Nanobody designs against the putative septation protein SpoVG

Target sequence: MQITDVRIRKITSEGKMKAIVSVTFDNEFVVHDIKVIEGQNGLFIAMPSRKTPDGEFKDIAHPINTATREKIQSAILAEYEKVKNEEETKTETEE

Starting nanobody (numbered sequentially, like the target): QVQLQESGGGLVQAGGSLRLSCAASGNIDSFYRMGWYRQAPGKEREFVAAIQLDGDTGYADSVKGRFTISRDNAKNTVYLQMNSLKPEDTAVYYCASDSGLYWGQGTQVTVSS

Predicted starting complex, target first:
């Protein structure tokens, strides 16, 4: 399973949620609404989820092993930092 | 690597209280969602309670009003306060994260009538 596109859809500067991301696998399948979250020890990702009527939270899509989780997270965080730095550089230059 | 360790289980009389703790080794802030599940012998594991980093919580109907989930990210710990315990609450209680990617070893709660 290859990650073939990572798109930062929205970047926010407030709160713990820093970005909303879409990831495309093998140029064939996309997962939307993956979130970049700022934690106490750095950034991590949260998969899209819904709250069920019985109070449980269920991920709509998720990795089933740690290797896949790290692969997805590393790709997303690399792209997030790249896009964030480009946005900050633009803002400083244009303002 | 992340490990989850439950504690605080034991034997208690009906109507009593227990507080379960789940200590995470590693970075607990990398868990957007933490939850408690329970399993009685010969039964399927069932959802008890969950908490998200944004503070949103959810409870199974069978425990609403009696159990409270909370988290302390500075201590890498998630708690389950269990009040008004019933014999039906007897089970092994498991802490879990990330849609079951990580599970603790479980702590036994036994409620006698």
């Amino acid at each position: 399973m290859q990650i073939t596109d990572v798109r930062i859809r929205k970047i926010t500067s407030e709160g713990k949620m820093k970005a909303i991301v879409s990831v495309t696998f093998d140029n064939e399948f996309v997962v939307h609404d993956i979130k970049v979250i700022e934690g106490q020890n750095g950034l991590f990702i949260a998969m899209p989820s819904r709250k069920t009527p019985d109070g449980e939270f269920k991920d709509i899509a998720h990795p089933i092993n740690t290797a896949t989780r790290e692969k997805i997270q590393s790709a997303i965080l690399a792209e997030y930092e790249k896009v964030k730095n480009e946005e900050e550089t633009k803002t400083e230059t244009e303002e | 690597q992340v490990q989850l360790q439950e504690s605080g289980g034991g034997l208690v009389q009906a109507g009593g209280s227990l507080r379960l703790s789940c200590a995470a080794s590693g970075n607990i802030d990398s868990f957007y969602r933490m939850g408690w599940y329970r399993q009685a012998p010969g039964k399927e594991r069932e959802f008890v309670a969950a908490i998200q980093l944004d503070g949103d919580t959810g409870y199974a109907d069978s425990v609403k009003g009696r159990f409270t989930i909370s988290r302390d990210n500075a201590k890498n710990t998630v708690y389950l306060q269990m009040n008004s315990l019933k014999p039906e609450d007897t089970a092994v209680y498991y802490c879990a994260s990330d849609s079951g990617l990580y599970w603790g070893q479980g702590t036994q709660v036994t409620v006698s009538s």

All structures and effects on binding here are computed predictions, not measurements.

Design 1. The swap L101V is in CDR3, where the leucine rests against target I64, N65 and the helical R69. Predicted affinity decreases. V101 makes no steady contact, and although binder D29 picks up target F44, binder D98 loses its salt bridge to target R69 and binder S99 lets go of target D59. Valine may be too short to fill the leucine's place. The starting sequence remains the working design.

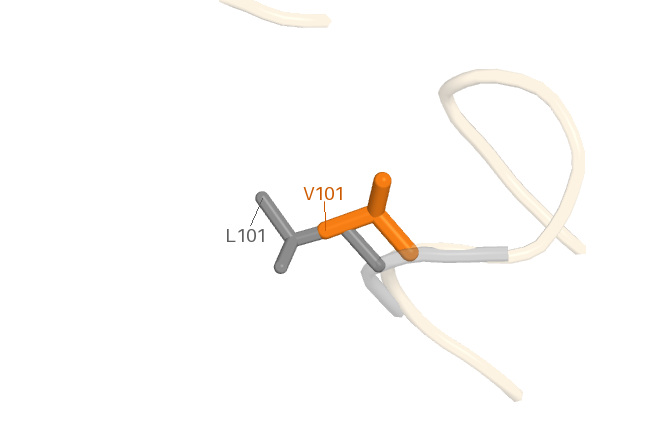
L101V, with the old binder laid onto the new pose and the old side chain gray, the new one orange; target residues are blue in these close-ups, but none is near enough to draw here. These views use one predicted model apiece and draw its polar contacts as dashes; the discussion ignores those that don't recur across predictions.

Design 2. R33M replaces a CDR1 arginine that hydrogen-bonds to target S49, lies against F57 and forms a salt bridge with D59. The variant is a poorer predicted binder. Methionine still reaches target F57 but cannot supply the polar interactions, which suggests that this site needs the arginine's charged tip as well as its length.

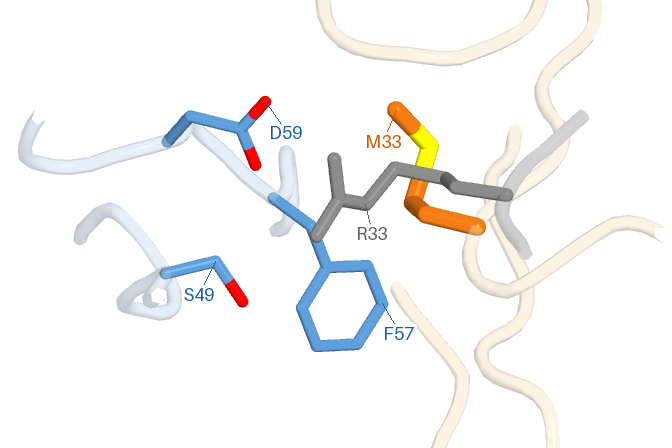
R33M with target S49, F57 and D59.

Design 3. L53G removes a CDR2 side chain that touches target K16 and F44. The swap is predicted to weaken binding. G53 has no lasting contact, and binder Y102 leaves target T66, while binder R33 adds contacts with target S49 and the M47 backbone. The likely cost is the hydrophobic cover lost from target F44.

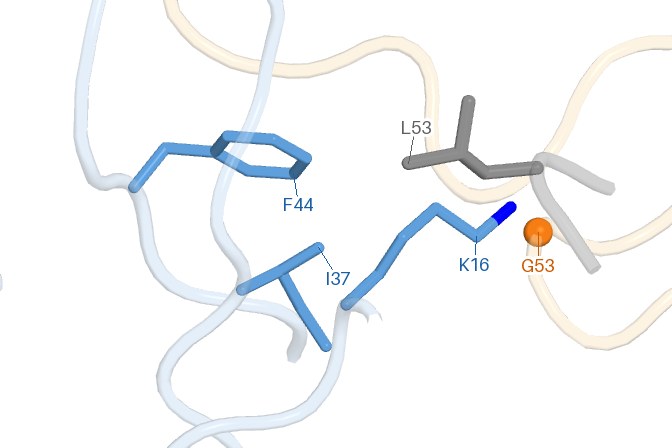
L53G with target K16, I37 and F44.

Design 4. G58S adds a small side chain in CDR2, where the glycine only grazes target K51, G55 and F57. Predicted affinity decreases sharply. The complex has no reliable pose, so new contacts cannot be read. There may be no room for a side chain here, or the backbone may depend on glycine's flexibility.

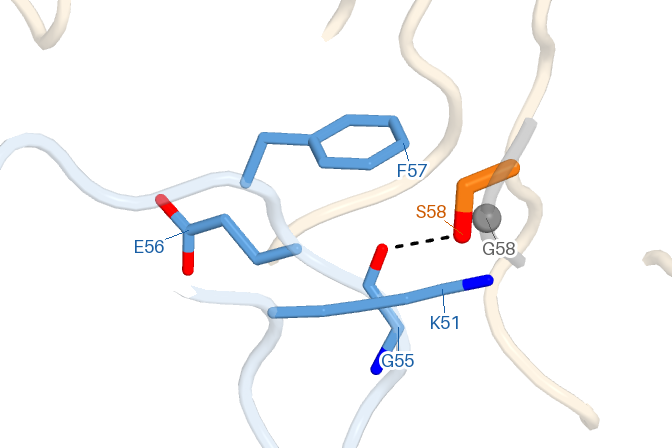
G58S with target K51, G55, E56 and F57.

Design 5. N27S and S99Y are made together. In CDR1, N27 hydrogen-bonds to target N41; in CDR3, S99 hydrogen-bonds to target D59 and touches H62. The pair is expected to hurt, and the binder's placement becomes uncertain. Tyrosine could crowd the serine's site, but its effect cannot be separated from that of shortening N27.

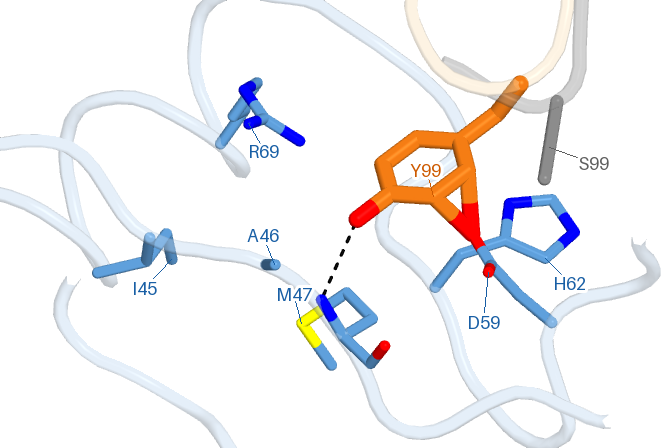
S99Y with target I45, A46, M47, D59, H62 and R69.

Design 6. Q52N shortens a CDR2 residue lying against target F57, and Y102M replaces a CDR3 ring lying against target T66. This is a much poorer predicted binder. No dependable pose emerges, and either swap could be responsible.

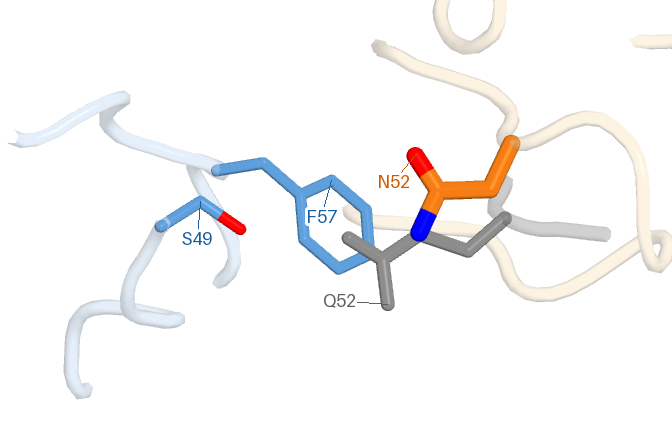
Q52N with target S49 and F57.

Design 7. S30N changes a CDR1 serine that touches target F44 and hydrogen-bonds through its backbone to R69. Predicted affinity is about the same. N30 keeps target F44, spreads over G39, Q40 and N41, and hydrogen-bonds to N41, including its backbone. Its own bond to target R69 is gone, but binder D29 now forms a salt bridge there. This looks like an even exchange, and the working design keeps S30.

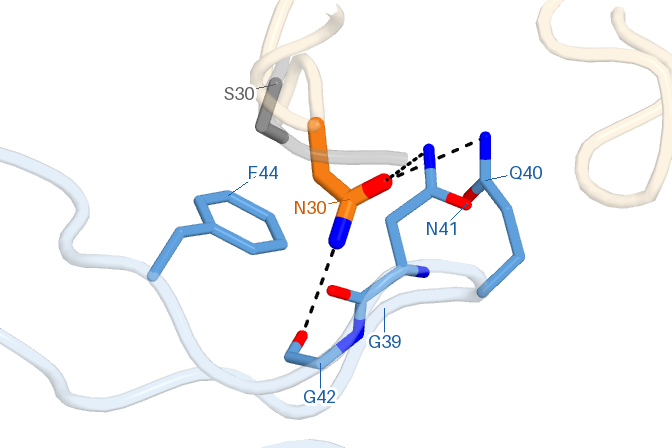
S30N with target G39, Q40, N41, G42 and F44.

Design 8. L101R puts a long, charged side chain where leucine meets target I64, N65 and R69. Predicted binding is essentially unchanged. R101 finds no steady partner, binder D98 and S99 lose their links to target R69 and D59, and binder L53 gains target I37. Valine caused the same losses and fared worse, so these contacts alone do not explain the difference. The swap is not kept.

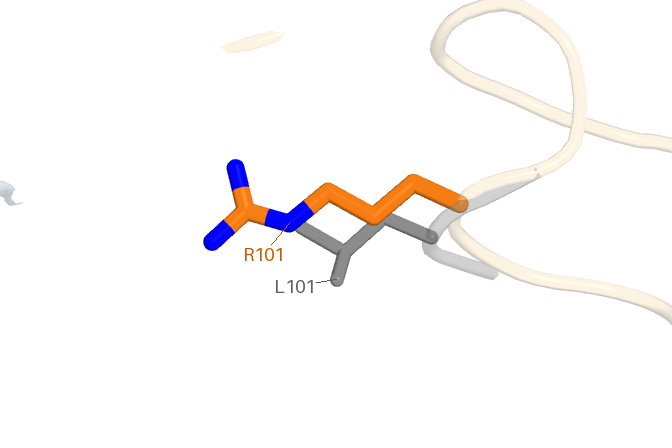
L101R, with the old binder laid onto the new pose and no target residue near enough to draw.

Design 9. A50R enlarges a CDR2 alanine that sits against target F57. The swap is predicted to weaken binding greatly, and the nanobody has no well-defined position on the target. Arginine probably cannot fit where a methyl group meets the aromatic ring.

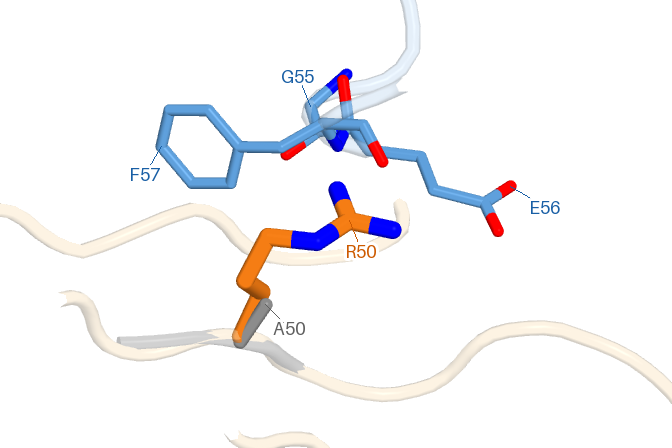
A50R, laid onto the earlier design's pose, with target G55, E56 and F57.

Design 10. L101F and Y102L alter neighboring CDR3 residues, the first touching target I64, N65 and R69, the second T66. Predicted affinity decreases. Neither new side chain holds a steady contact, and binder S99 loses target D59. Both are hydrophobic, so shape seems to matter along this surface, though the blame cannot be divided.

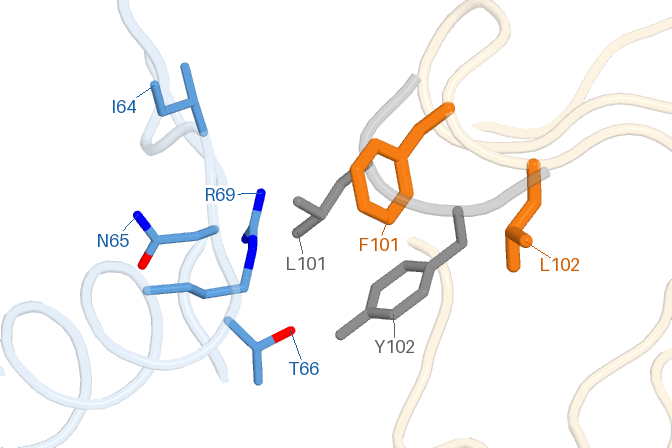
L101F and Y102L with target I64, N65, T66 and R69.

Design 11. G58W and S99R bring large side chains to two small positions. G58 brushes target K51, G55 and F57, while S99 hydrogen-bonds to target D59 and touches H62. The combination is expected to hurt badly, and it yields no trustworthy pose. Since even serine is poorly tolerated at binder position 58, tryptophan could be enough to explain this, leaving the effect of R99 unknown.

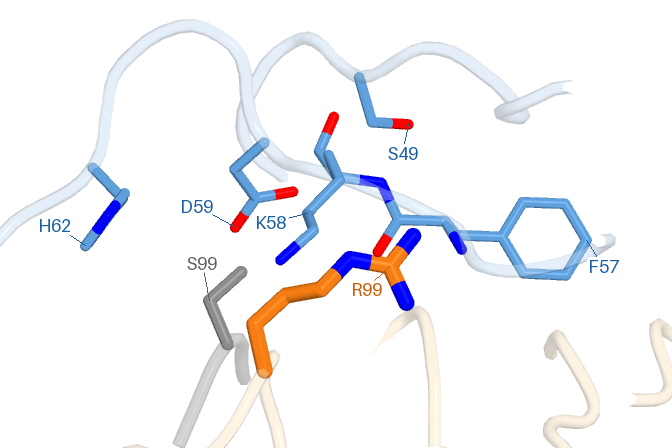
S99R, laid onto the earlier design's pose, with target S49, F57, K58, D59 and H62.

Design 12. A50V adds a little bulk to the alanine facing target F57. The result is a poorer predicted binder. V50 still touches that ring, but target K51 loses its salt bridge with binder D56 and its hydrogen bond to the backbone of binder T57. The branched side chain may nudge CDR2 away, which, like the arginine result, points to a tight space.

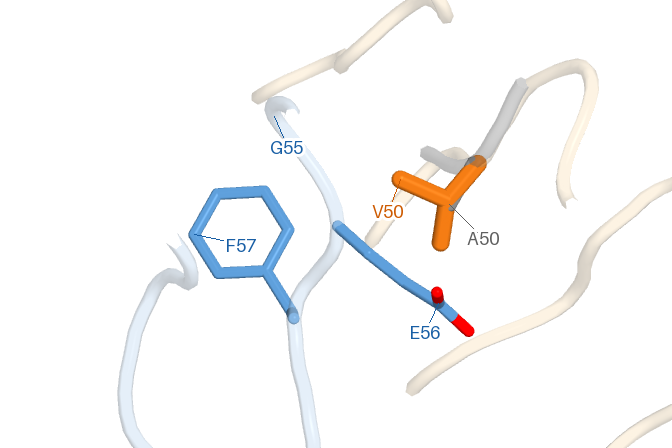
A50V with target G55, E56 and F57.

Design 13. Q52L changes the glutamine against target F57, and S99H changes the serine beside target D59 and H62. Predicted affinity falls steeply. With no reliable pose, neither swap can be singled out. Each of the larger residues tried at binder position 99 accompanies an uncertain pose, but always alongside another swap.

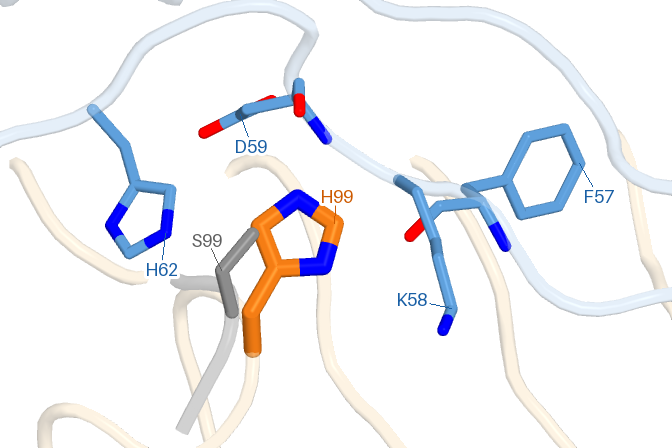
S99H with target F57, K58, D59 and H62.

Design 14. L53Y places an aromatic ring where the CDR2 leucine touches target K16 and F44. The swap is predicted to strengthen binding. Y53 keeps those partners and also reaches target I37. Together with the glycine result, this suggests that the hydrophobic strand surface at target I37 and F44 rewards fuller coverage. This becomes the working design.

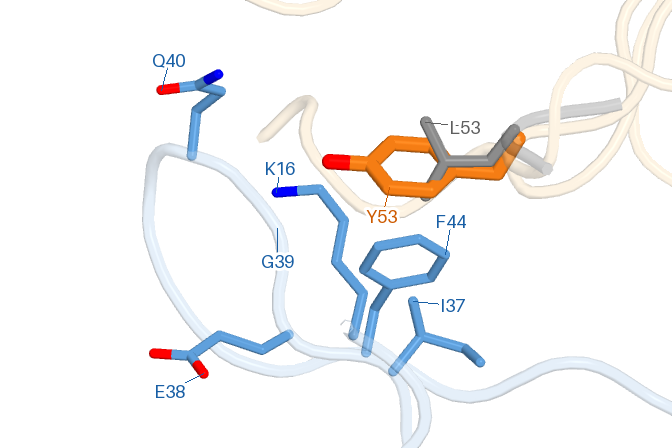
L53Y with target K16, I37, E38, G39, Q40 and F44.

Design 15. D56E lengthens a CDR2 aspartate that pairs with target K51 and touches F57, while G100K adds a lysine at a CDR3 position with no steady contact. Predicted affinity hardly moves. Binder E56 keeps target F57 but loses the salt bridge to K51, and binder K100 forms one with target E56. The gain and loss may cancel. Neither swap is carried forward.

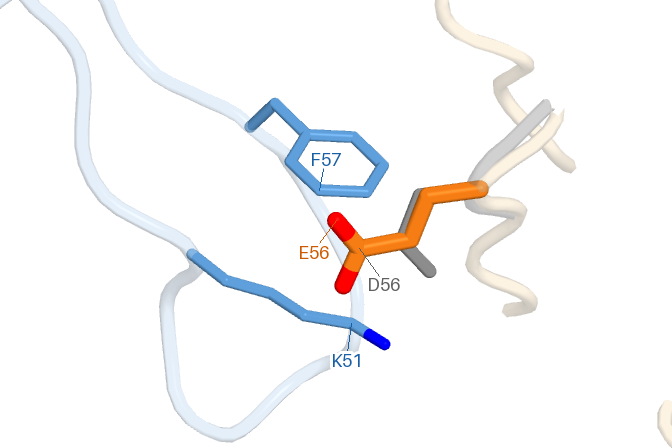
Binder swap D56E with target K51 and F57.

Design 16. G100K is now paired with L101F. In the working design, G100 has no regular partner and L101 lies against target N65, T66 and R69. This variant is a poorer predicted binder. K100 again pairs with target E56, but F101 touches target I64 and N65 and leaves the helical T66 and R69. The ring may fit the start of the helix less well than leucine does.

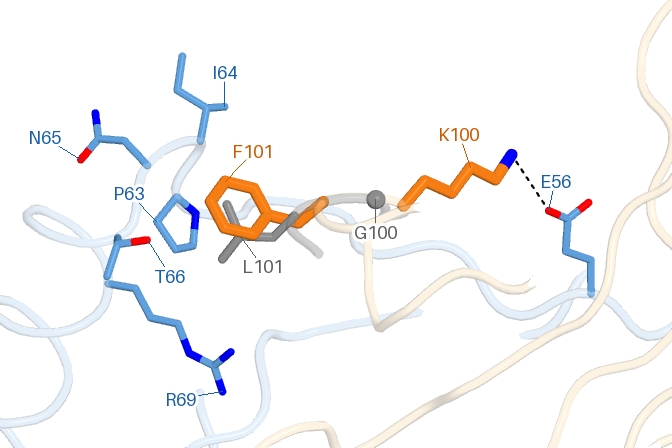
L101F and G100K with target E56, P63, I64, N65, T66 and R69.

Design 17. D56E is combined with L101F, changing the aspartate at target K51 and F57 and the leucine at target N65, T66 and R69. Predicted affinity decreases. Binder E56 retains the aspartate's contacts this time, but F101 again shifts to target I64 and N65, and binder S99 loses target H62. L101F is the likely cause: it is never tested alone, but its partners here and in design 16 are neutral when combined.

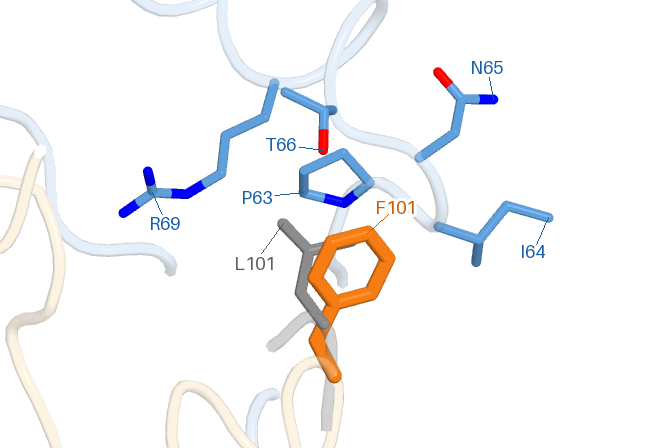
L101F with target P63, I64, N65, T66 and R69.

Design 18. D29L and Y59M change CDR1 and CDR2. In the working design, D29 touches target G39, N41 and F44 and hydrogen-bonds to the N41 backbone, while Y59 only skims target D54 and G55. The pair is expected to help. L29 lies against target R69, plausibly along the nonpolar part of its side chain, and M59 remains as peripheral as the tyrosine. Binder Y32 gives up target I37 but gains M47 and a hydrogen bond to D59. The shift in CDR1 may account for the gain, though neither swap is isolated. Both enter the working design.

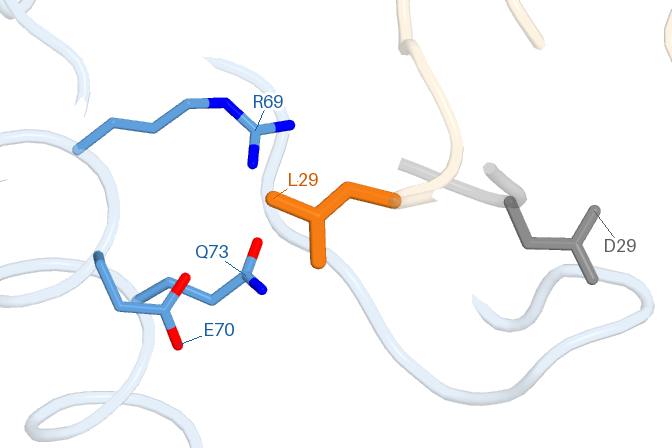
D29L, with the old binder laid onto the new pose, beside target R69, E70 and Q73.

Design 19. Q52V puts a short, branched residue in place of the glutamine against target F57. Predicted affinity decreases markedly. V52 still touches that ring, but binder Y32 returns to target I37 and loses M47 and D59. Binder R33 gains a hydrogen bond to the target F57 backbone, and binder Y37 touches target E56. Glutamine may help position the neighboring loops, though the contacts do not fully explain so large a drop. The working design keeps Q52.

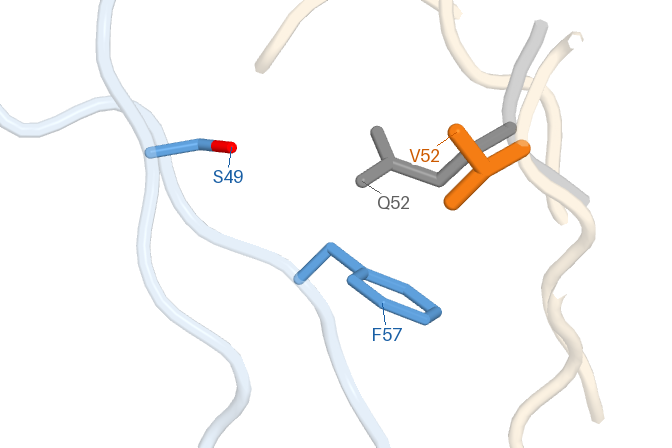
Q52V with target S49 and F57.

The best overall is design 18, which carries D29L, L53Y and Y59M. It is a far better predicted binder than the start, with a confidently modelled interface.

Final sequence: QVQLQESGGGLVQAGGSLRLSCAASGNILSFYRMGWYRQAPGKEREFVAAIQYDGDTGMADSVKGRFTISRDNAKNTVYLQMNSLKPEDTAVYYCASDSGLYWGQGTQVTVSS

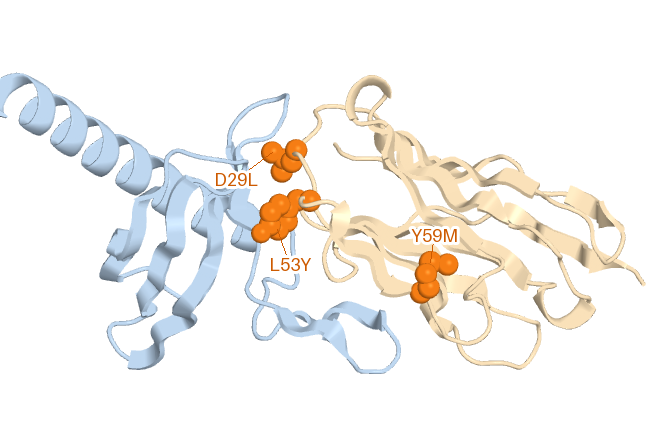
The final complex, with the target pale blue, the binder pale orange and the side chains that differ from the start as orange spheres.

The predictions favor a close fit around target F57, which is met by binder R33, A50, Q52 and D56. They favor arginine at binder position 33 to engage target S49 and D59, alanine at 50, glutamine at 52 and glycine at 58. An acidic residue at binder position 56 can pair with target K51. On the hydrophobic surface of target I37, F44 and A46, they favor a large aromatic side chain at binder position 53, with Y32 alongside.

Target D59 also takes hydrogen bonds from binder Y32 and S99, and the small serine is the safest choice at 99 on the evidence of paired swaps. Around target T66 and R69, the favored arrangement has binder D98 for the salt bridge, L101 and Y102 for packing, and L29, whose benefit is seen only together with M59.

The changes to avoid are added bulk at binder positions 50 and 58, methionine at 33, valine at 52 or 101, glycine at 53 and probably phenylalanine at 101. Extra polar contacts, such as those of N30 or K100, bring no predicted gain in these designs, where others are lost in exchange.